# A nanobody against a Pseudomonas DUF2441 domain-containing protein

The target was a DUF2441 domain-containing protein from Pseudomonas.

Target sequence: MDLYTVDRLGALASGMECGLVEHQDINPQAIADLIKEFCPGGISRHGDRYLASMPSGDSVTDANTEMLFELVRQAKYPDRPSRYQSIFAVDTIDAARLFAGTYGNYPCNIYQLNSPGAFRADMGLLDARYSEVRKVWHANRYWQGLPHPDAQPFWEYLVPCPVVIGALV

Starting nanobody, numbered sequentially along the chain: QVQLQESGGGLVQPGGSLRLSCAASGSISDFLALGWYRQPPGKQREWVATIRISGSIKYADSVKGRFAISRDNAKNTVYLQMNDLKPEDTAVYYCNAFSPSNNSWGQGTQVTVSS

In silico complex, binder last:
């Protein structure tokens, strides 16, 4: 299956390995320990942005919703890949261009990924503009790979790091 | 859900101008991004311009300085002003209204730039 990832931050290149990183300068130590607890082995760039940092700019969802989804995953769906340890992709170039136009910070390159067995989930469930109990229901659906109950799905793929970036599209 | 309908396309000579409109069947204020995309003959659909809920506006390099996206929330309408049109701008132009839980496309409007 051919997947496409959008380089929102201008940090990707063909042949690059996107791995997990352990940050050395997080204080106090109790915070660093929490990150290790949530993400044994380190975090992806997504984890750096949403778990270890305060995200800015346009985004699919907010940091609180990202954490809510991770807590549901750890509690009920531990075999699913963590968003904090994944790179994200879509399965069509059209979807990649829409994502780049919607969320890109500058002209965005799009790269191929070859990742059979990536976990498919509906990005629409991440919409933060719902009540907390509804977001818990959406999180359960997300980790079950089910679509948003009231909307057409926008499928994304969680590709666990490490992953090698493919060709420029 | 929200339905989008483009208008304002047509045949125009190189150097000419067109204004595309995209009328929405409901409020556009709740979408995270409103955008224009185009599909040239025999090619994949490509991004043209986006106006985001934050007010941020972005353009593809090929149209910067020639095209202008705008919105009118009271009329639930998105516009694309296209100036200094070139034959390579020939395409079906699509309006998009996007949020994670609500992704809507229009049917498209044909723009043809030829002498």
């Amino acid at each position: 299956m051919d997947l496409y990832t959008v380089d929102r931050l201008g940090a990707l290149a063909s042949g690059m390995e996107c791995g997990l990183v352990e940050h050395q300068d997080i204080n106090p130590q109790a915070i660093a320990d929490l990150i290790k607890e949530f993400c044994p082995g380190g975090i992806s760039r997504h984890g750096d942005r949403y778990l270890a940092s305060m995200p800015s700019g346009d985004s699919v969802t907010d940091a609180n919703t990202e954490m809510l989804f991770e807590l549901v995953r750890q509690a009920k769906y531990p075999d699913r890949p963590s968003r904090y340890q994944s790179i994200f992709a879509v399965d069509t170039i059209d979807a990649a261009r829409l994502f780049a136009g919607t969320y890109g910070n500058y002209p965005c390159n799009i790269y191929q990924l070859n990742s059979p067995g990536a976990f498919r989930a509906d990005m629409g469930l991440l919409d933060a503009r719902y009540s907390e109990v509804r977001k818990v229901w959406h999180a359960n659906r997300y980790w079950q790979g089910l679509p948003h109950p009231d909307a057409q799905p926008f499928w994304e793929y969680l590709v666990p790091c490490p992953v090698v970036i493919g060709a420029l599209v | 859900q929200v339905q989008l309908q483009e208008s304002g396309g047509g045949l125009v000579q190189p150097g000419g101008s067109l204004r595309l409109s995209c009328a929405a069947s409901g409020s556009i204020s709740d979408f995270l991004a409103l955008g224009w995309y185009r599909q040239p003959p025999g090619k994949q659909r490509e991004w043209v311009a986006t106006i985001r809920i934050s007010g941020s506006i972005k353009y593809a390099d090929s149209v910067k300085g020639r095209f202008a996206i705008s919105r009118d929330n009271a009329k639930n309408t998105v516009y694309l002003q296209m100036n200094d049109l070139k034959p390579e701008d020939t395409a079906v132009y699509y309006c998009n209204a996007f949020s994670p839980s609500n992704n809507s496309w229009g049917q498209g409007t044909q723009v043809t730039v030829s002498s």

Every structure and every effect on binding described here was computed, with outcomes judged from how a structure prediction model rated the interface, and none was measured.

## The CDR3 loop

We begin in the binder's CDR3 with P100H, which made the modelled interaction far weaker than in the starting design, our first baseline. Pro100 had rested against the target's Val60, Gly124 and Asp127, with a backbone-to-backbone hydrogen bond to Gly124. With histidine, the model could not settle on a binding mode. Proline is compact and restricts the backbone, so a larger, more flexible residue may have spoiled both the fit and the shape of the loop.

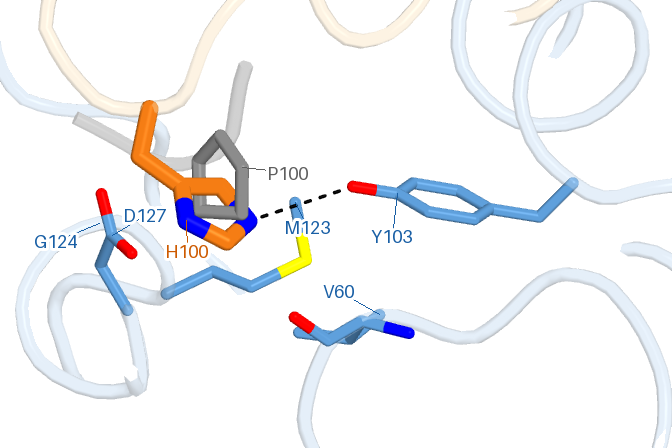
P100H beside the target's Val60, Gly124 and Asp127, with the old side chain in gray, the new one in orange and target residues in blue. In every panel, a dashed line is a polar contact in that particular model; a bond that most other predictions lack is treated as absent in the text.

The next variant combined I57L in CDR2 with S99D and P100F in CDR3, and it ranked worse than the baseline. The binder's Ile57 had made no consistent contact, while its Ser99 had only grazed the target's Asp127 and Arg129. No reliable complex emerged. An aspartate near the target's Asp127 could have been repelled, and phenylalanine could have fitted poorly in proline's place, but the effects could not be separated.

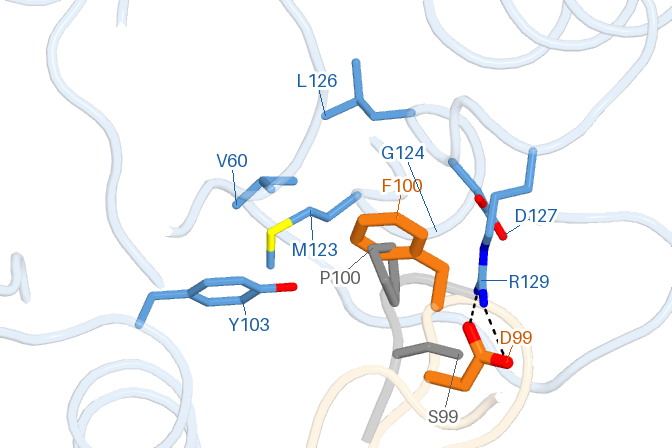
P100F and S99D, with the target's Val60, Met123, Gly124, Asp127 and Arg129.

With S99G alone, predicted affinity fell sharply. The binder's placement became uncertain, and the serine's faint contacts with the target's Asp127 and Arg129 hardly explained so large an effect. One possibility was that glycine gave the loop too much freedom, right beside Pro100.

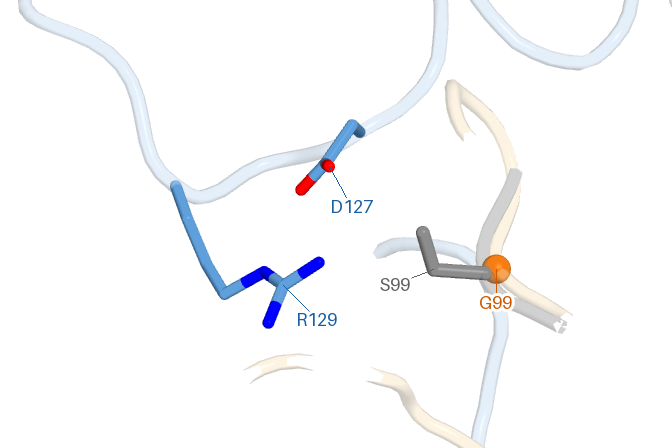
S99G, shown with the target's Asp127 and Arg129.

## CDR1, CDR2 and their neighbors

Over in CDR1, L32Y increased predicted affinity and became the baseline. The binder's Leu32 had merely brushed the target's Ser59, Tyr103 and Arg129. Tyrosine lay against the target's Asp58, Thr102 and Tyr103, and formed a hydrogen bond to Asp58. A ring with a polar tip seemed better matched than leucine to this mixed polar and aromatic surface.

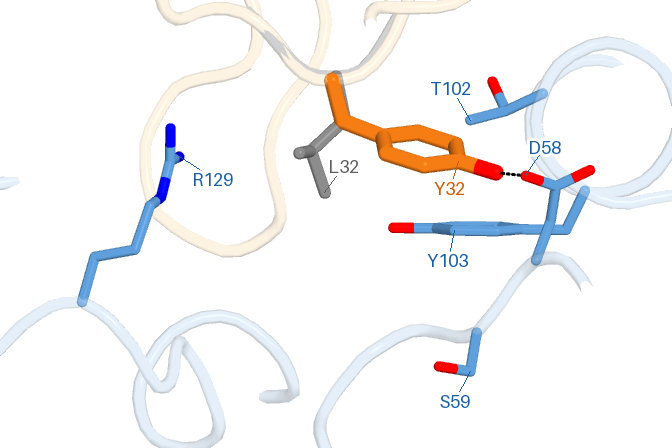
L32Y among the target's Asp58, Ser59, Thr102, Tyr103 and Arg129.

Then came I53N and K58R in CDR2, together with S99R in CDR3. The modelled interaction got stronger, and all three were carried into the new baseline. Binder position 53 had no lasting contact before or after. At binder position 58, where lysine had found no regular partner, arginine hydrogen-bonded to the backbone of the target's Gly104 and Asn105, and also packed against and bonded to the Asn105 side chain.

The binder's Arg99, meanwhile, turned serine's glancing contact into a salt bridge with the target's Asp127, although it also came near the positive charge of the target's Arg129. Either arginine could plausibly have helped, and this variant could not divide the credit.

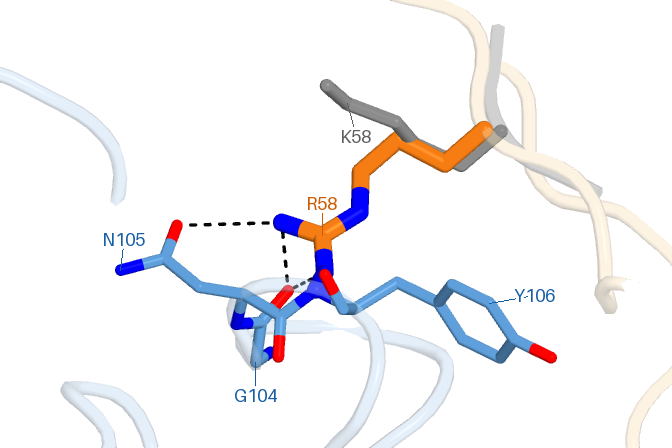
K58R next to the target's Gly104, Asn105 and Tyr106.

Y32L put the original leucine back into this new setting, and the variant ranked worse. In the baseline, the binder's Tyr32 packed against the target's Thr102 and Tyr103, though its hydrogen bond to Asp58 was no longer seen. Leucine kept only the Tyr103 contact.

Elsewhere, the binder's Ala33, Thr50 and Arg99 gained packing, while its Phe98 lost the target's Met123 and its Pro100 lost the target's Asp127. With so much shifting, the cause was hard to locate, but leucine had now trailed tyrosine in two backgrounds. Tyr32 stayed.

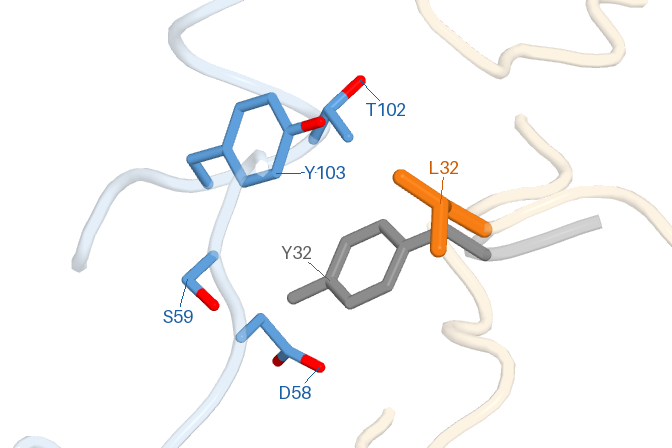
Y32L, with the target's Asp58, Ser59, Thr102 and Tyr103.

Nearby in CDR1, S29L left predicted affinity essentially unchanged. Neither serine nor leucine held a contact with the target, so the added hydrophobic surface presumably had nothing to bury itself against. The baseline kept its serine.

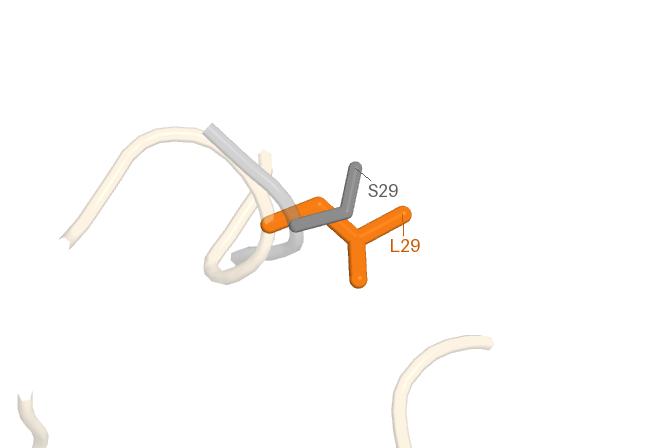
S29L, with no target residue close enough to be drawn.

## CDR3 and the surface around the target's Gly124

Back in CDR3, S101D weakened the modelled interaction. The binder's Ser101 had sat against the target's Gly124 and Asp127, hydrogen-bonding to the latter. Aspartate still touched Gly124 and made a hydrogen bond to the target's Tyr130, but it replaced the bond to Asp127 with a close approach of negative charges. That repulsion probably outweighed the new bond, and the mutation was dropped.

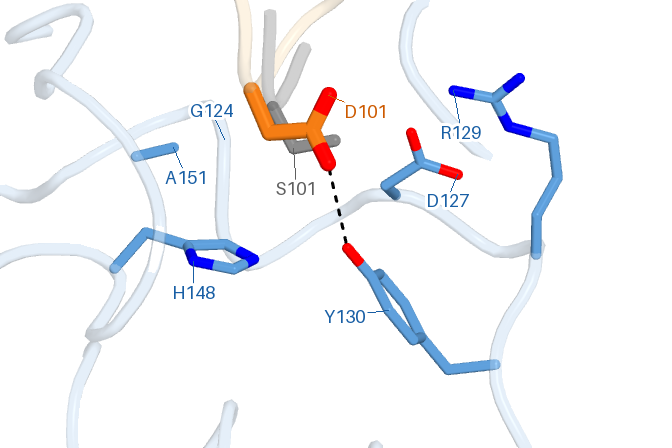
S101D near the target's Gly124, Asp127 and Tyr130.

For P100N, the result was a large decrease in predicted affinity. In this baseline, the binder's proline packed on the target's Val60 and Asp127 and still had its backbone hydrogen bond to Gly124. Asparagine gave no dependable arrangement of the two proteins. Because it is smaller than histidine, bulk alone looked like an incomplete explanation for what happened at this position.

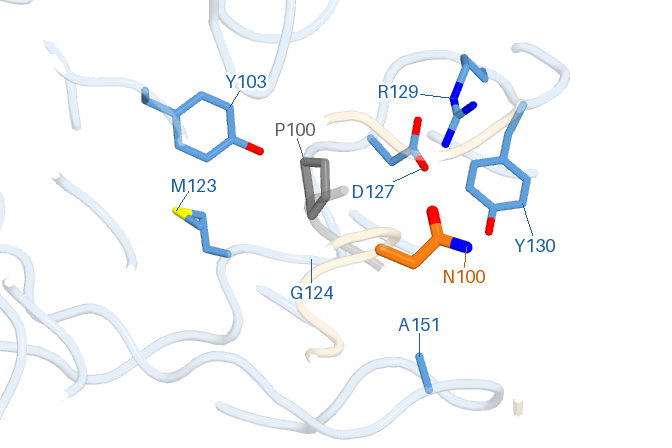
P100N, shown with the target's Met123, Gly124, Asp127 and Arg129.

Tyrosine at the same site, P100Y, ranked far worse than the baseline. Here too the model could not place the binder with confidence, so there were no new contacts to compare with proline's. An aromatic ring offers plenty of packing surface, but it apparently could not stand in for a small ring tied into the backbone.

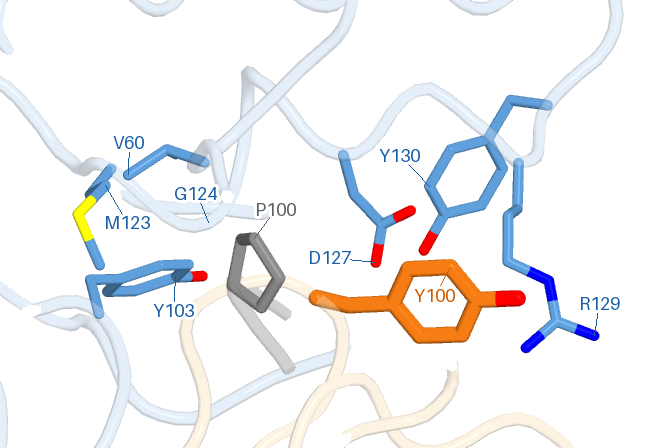
P100Y laid onto the earlier design's pose, with the target's Val60, Tyr103, Met123, Gly124 and Asp127.

N96A, F98N and N103L changed CDR3 together, and the modelled interaction became much weaker. The binder's Asn96 and Asn103 had been marginal, both skimming the target's Leu98 and the latter also its Phe154. The binder's Phe98, by contrast, had nestled among the target's Leu98, Thr102, Tyr103, Met123 and Phe154.

The variant had no well-defined binding mode. Putting a small polar amide into that largely hydrophobic patch was the likeliest cause, although F98N was never tested alone.

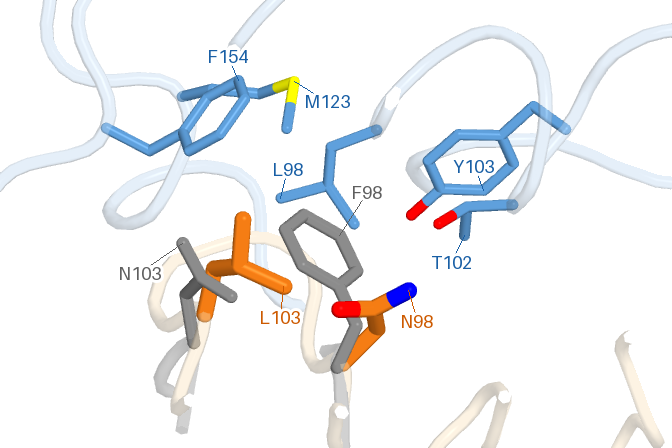
F98N and N103L laid onto the earlier design's pose, with the target's Leu98, Thr102, Tyr103, Met123 and Phe154.

## The loops facing the target's Asp58, Tyr103 and Arg129

The next variant carried D30G in CDR1 with R52N and Y59A in CDR2, and predicted affinity dropped steeply. The binder's Asp30 had made a backbone hydrogen bond to the target's Arg129, and the binder's Tyr59 had only just reached the target's Tyr106. The binder's Arg52 had done much more, forming a salt bridge with the target's Asp58 and hydrogen bonds to the backbone of Thr102 and Gly104.

No trustworthy complex was predicted. Asparagine lacks arginine's reach and charge, which made R52N the leading suspect, without excluding its companions.

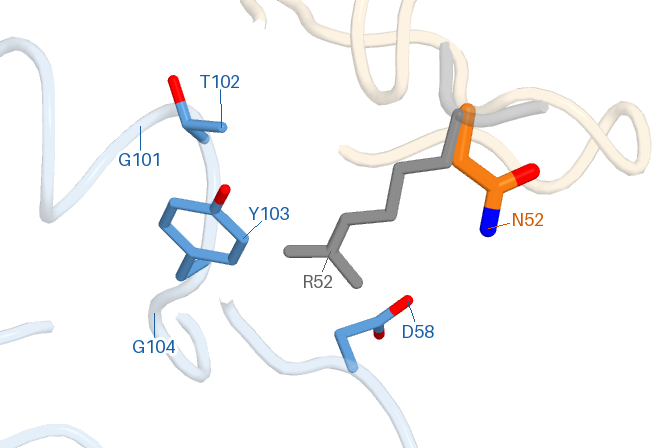
R52N laid onto the earlier design's pose, with the target's Asp58, Thr102, Tyr103 and Gly104.

Returning to CDR1, Y32D strengthened the modelled interaction and gave us a new baseline. Tyrosine had packed against the target's Thr102 and Tyr103. Aspartate kept the Tyr103 packing, added a hydrogen bond to that residue and formed a salt bridge with the target's Arg129.

Around it, the binder's Ala33 picked up the target's Thr102, its Ser54 bonded to the target's Asp58, and its Arg99 packed on the target's Arg129, while its Phe98 lost the target's Met123. The order at position 32 was now aspartate, tyrosine, leucine, which suggested that polar complementarity mattered more than size. The negative charge may also have eased the closeness of binder Arg99 to target Arg129.

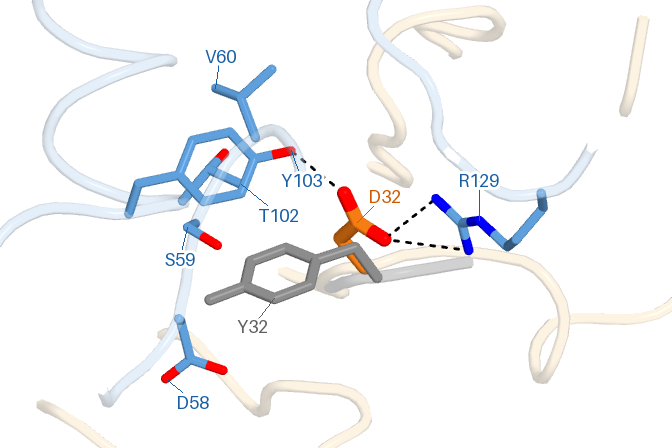
Y32D among the target's Asp58, Thr102, Tyr103 and Arg129.

Against this baseline, P100G ranked far worse. This time there was a modelled complex to inspect. The binder's proline had packed against the target's Val60, Met123, Gly124 and Asp127, whereas glycine made only fleeting contact with Gly124 and Phe154.

The binder's Phe98 and Ser101 gained packing on the target's Met123 and His148, respectively. However, the binder's Asp32 lost its packing on the target's Tyr103, and framework Arg45 lost both its salt bridge to the target's Asp94 and its backbone hydrogen bond to Arg97. Such distant changes suggested that proline helped to seat the whole binder.

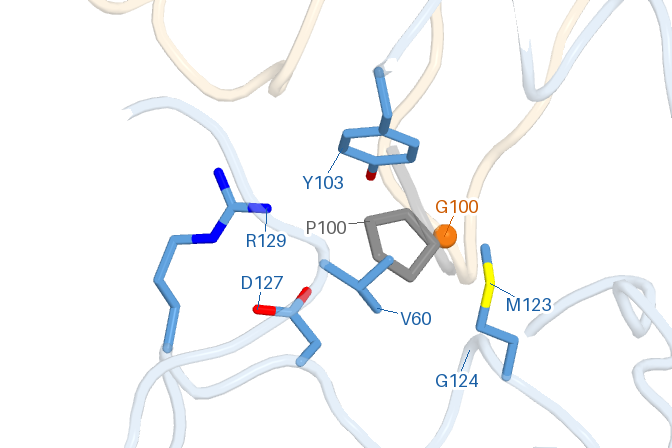
P100G, with the target's Val60, Met123, Gly124 and Asp127.

One residue earlier, R99N decreased predicted affinity. The binder's arginine had formed a salt bridge with the target's Asp127 and lain against the target's Arg129, while asparagine scarcely reached the target's Tyr103 and Arg129. The binder's Asp32 also lost its salt bridge to Arg129, and Pro100 its packing on Asp127. This single mutation indicated that Arg99 was useful despite the like charge nearby, perhaps by supporting a network of alternating charges. It was retained.

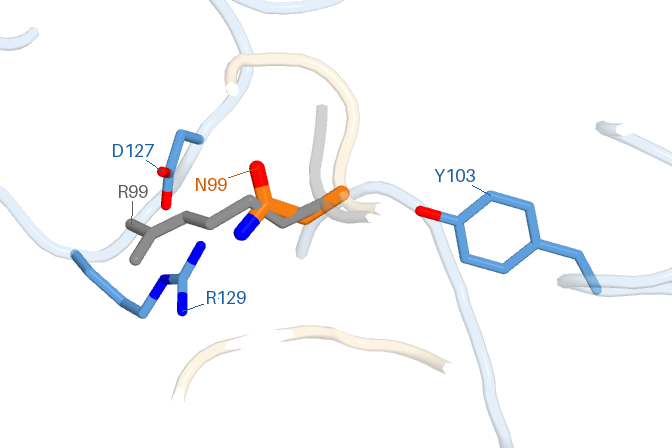
R99N beside the target's Tyr103, Asp127 and Arg129.

D30S, R52Y and N103R, one in each CDR, together made the modelled interaction far weaker. In the baseline, the binder's Asp30 had its backbone bond to the target's Arg129, and the binder's Asn103 had little contact. The binder's Arg52 packed on the target's Asp58 and Tyr103, while keeping its salt bridge and its bonds to the target backbone.

The variant could not be placed reliably. Tyrosine could not have supplied that salt bridge, so the loss of Arg52 was again a plausible cause. Both variants that removed it also changed Asp30, however, leaving the attribution open.

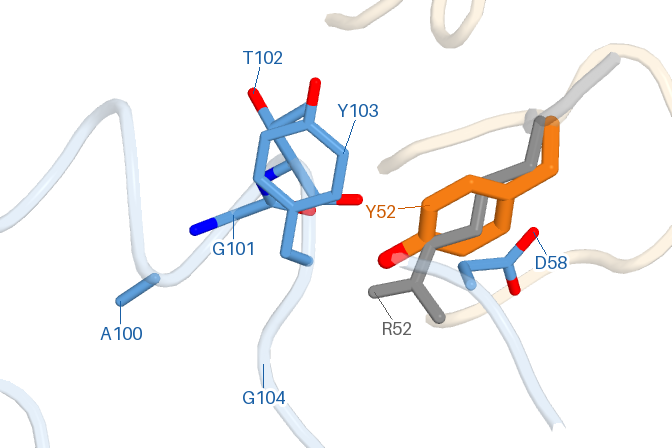
R52Y laid onto the earlier design's pose, with the target's Asp58, Thr102, Tyr103 and Gly104.

## The interface as a whole

The best design was the Y32D variant, which differed from the starting nanobody by L32D, I53N, K58R and S99R. It ranked far better than the start, and its interface was predicted with confidence.

Its sequence was: QVQLQESGGGLVQPGGSLRLSCAASGSISDFDALGWYRQPPGKQREWVATIRNSGSIRYADSVKGRFAISRDNAKNTVYLQMNDLKPEDTAVYYCNAFRPSNNSWGQGTQVTVSS

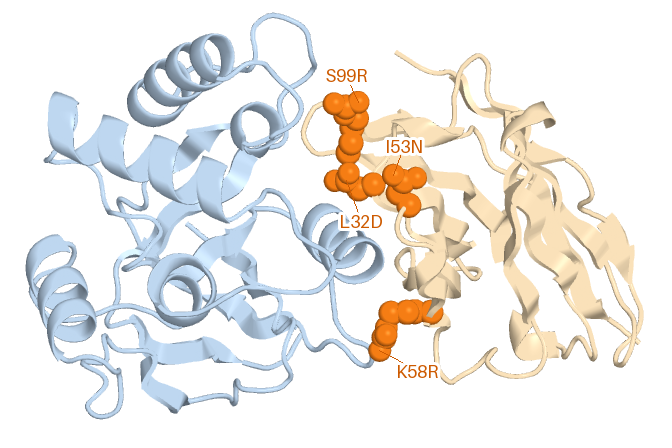
The whole final complex, with the target in pale blue, the binder in pale orange and the side chains that differ from the start as orange spheres.

So what did this target want from a binder? The predictions most clearly favored proline at binder position 100, against the target's Val60, Met123, Gly124 and Asp127. Beside it, they favored Arg99 and Ser101, offering a positive charge and a hydroxyl to the target's Asp127. At binder position 32 they preferred aspartate, paired with the target's Arg129 and Tyr103.

The models also supported keeping the binder's aromatic Phe98 in the patch around the target's Leu98, Tyr103 and Phe154, and its long, positive Arg52 at the target's Asp58, though both were changed only in combinations. The binder's Arg58 ended up packing on the target's Tyr106, with its own contribution unresolved. The framework was never varied, but its Tyr37, Trp47 and Trp105 covered the target's Leu98 and Gly101, and its Arg45 paired with the target's Asp94.

The predictions argued against replacing the binder's Pro100, putting glycine or asparagine at 99, placing a negative charge at 101, or returning to leucine at 32. Overall, they favored a firmly shaped CDR3, aromatic packing on the hydrophobic patch, and complementary charges at the target's Asp58, Asp127 and Arg129.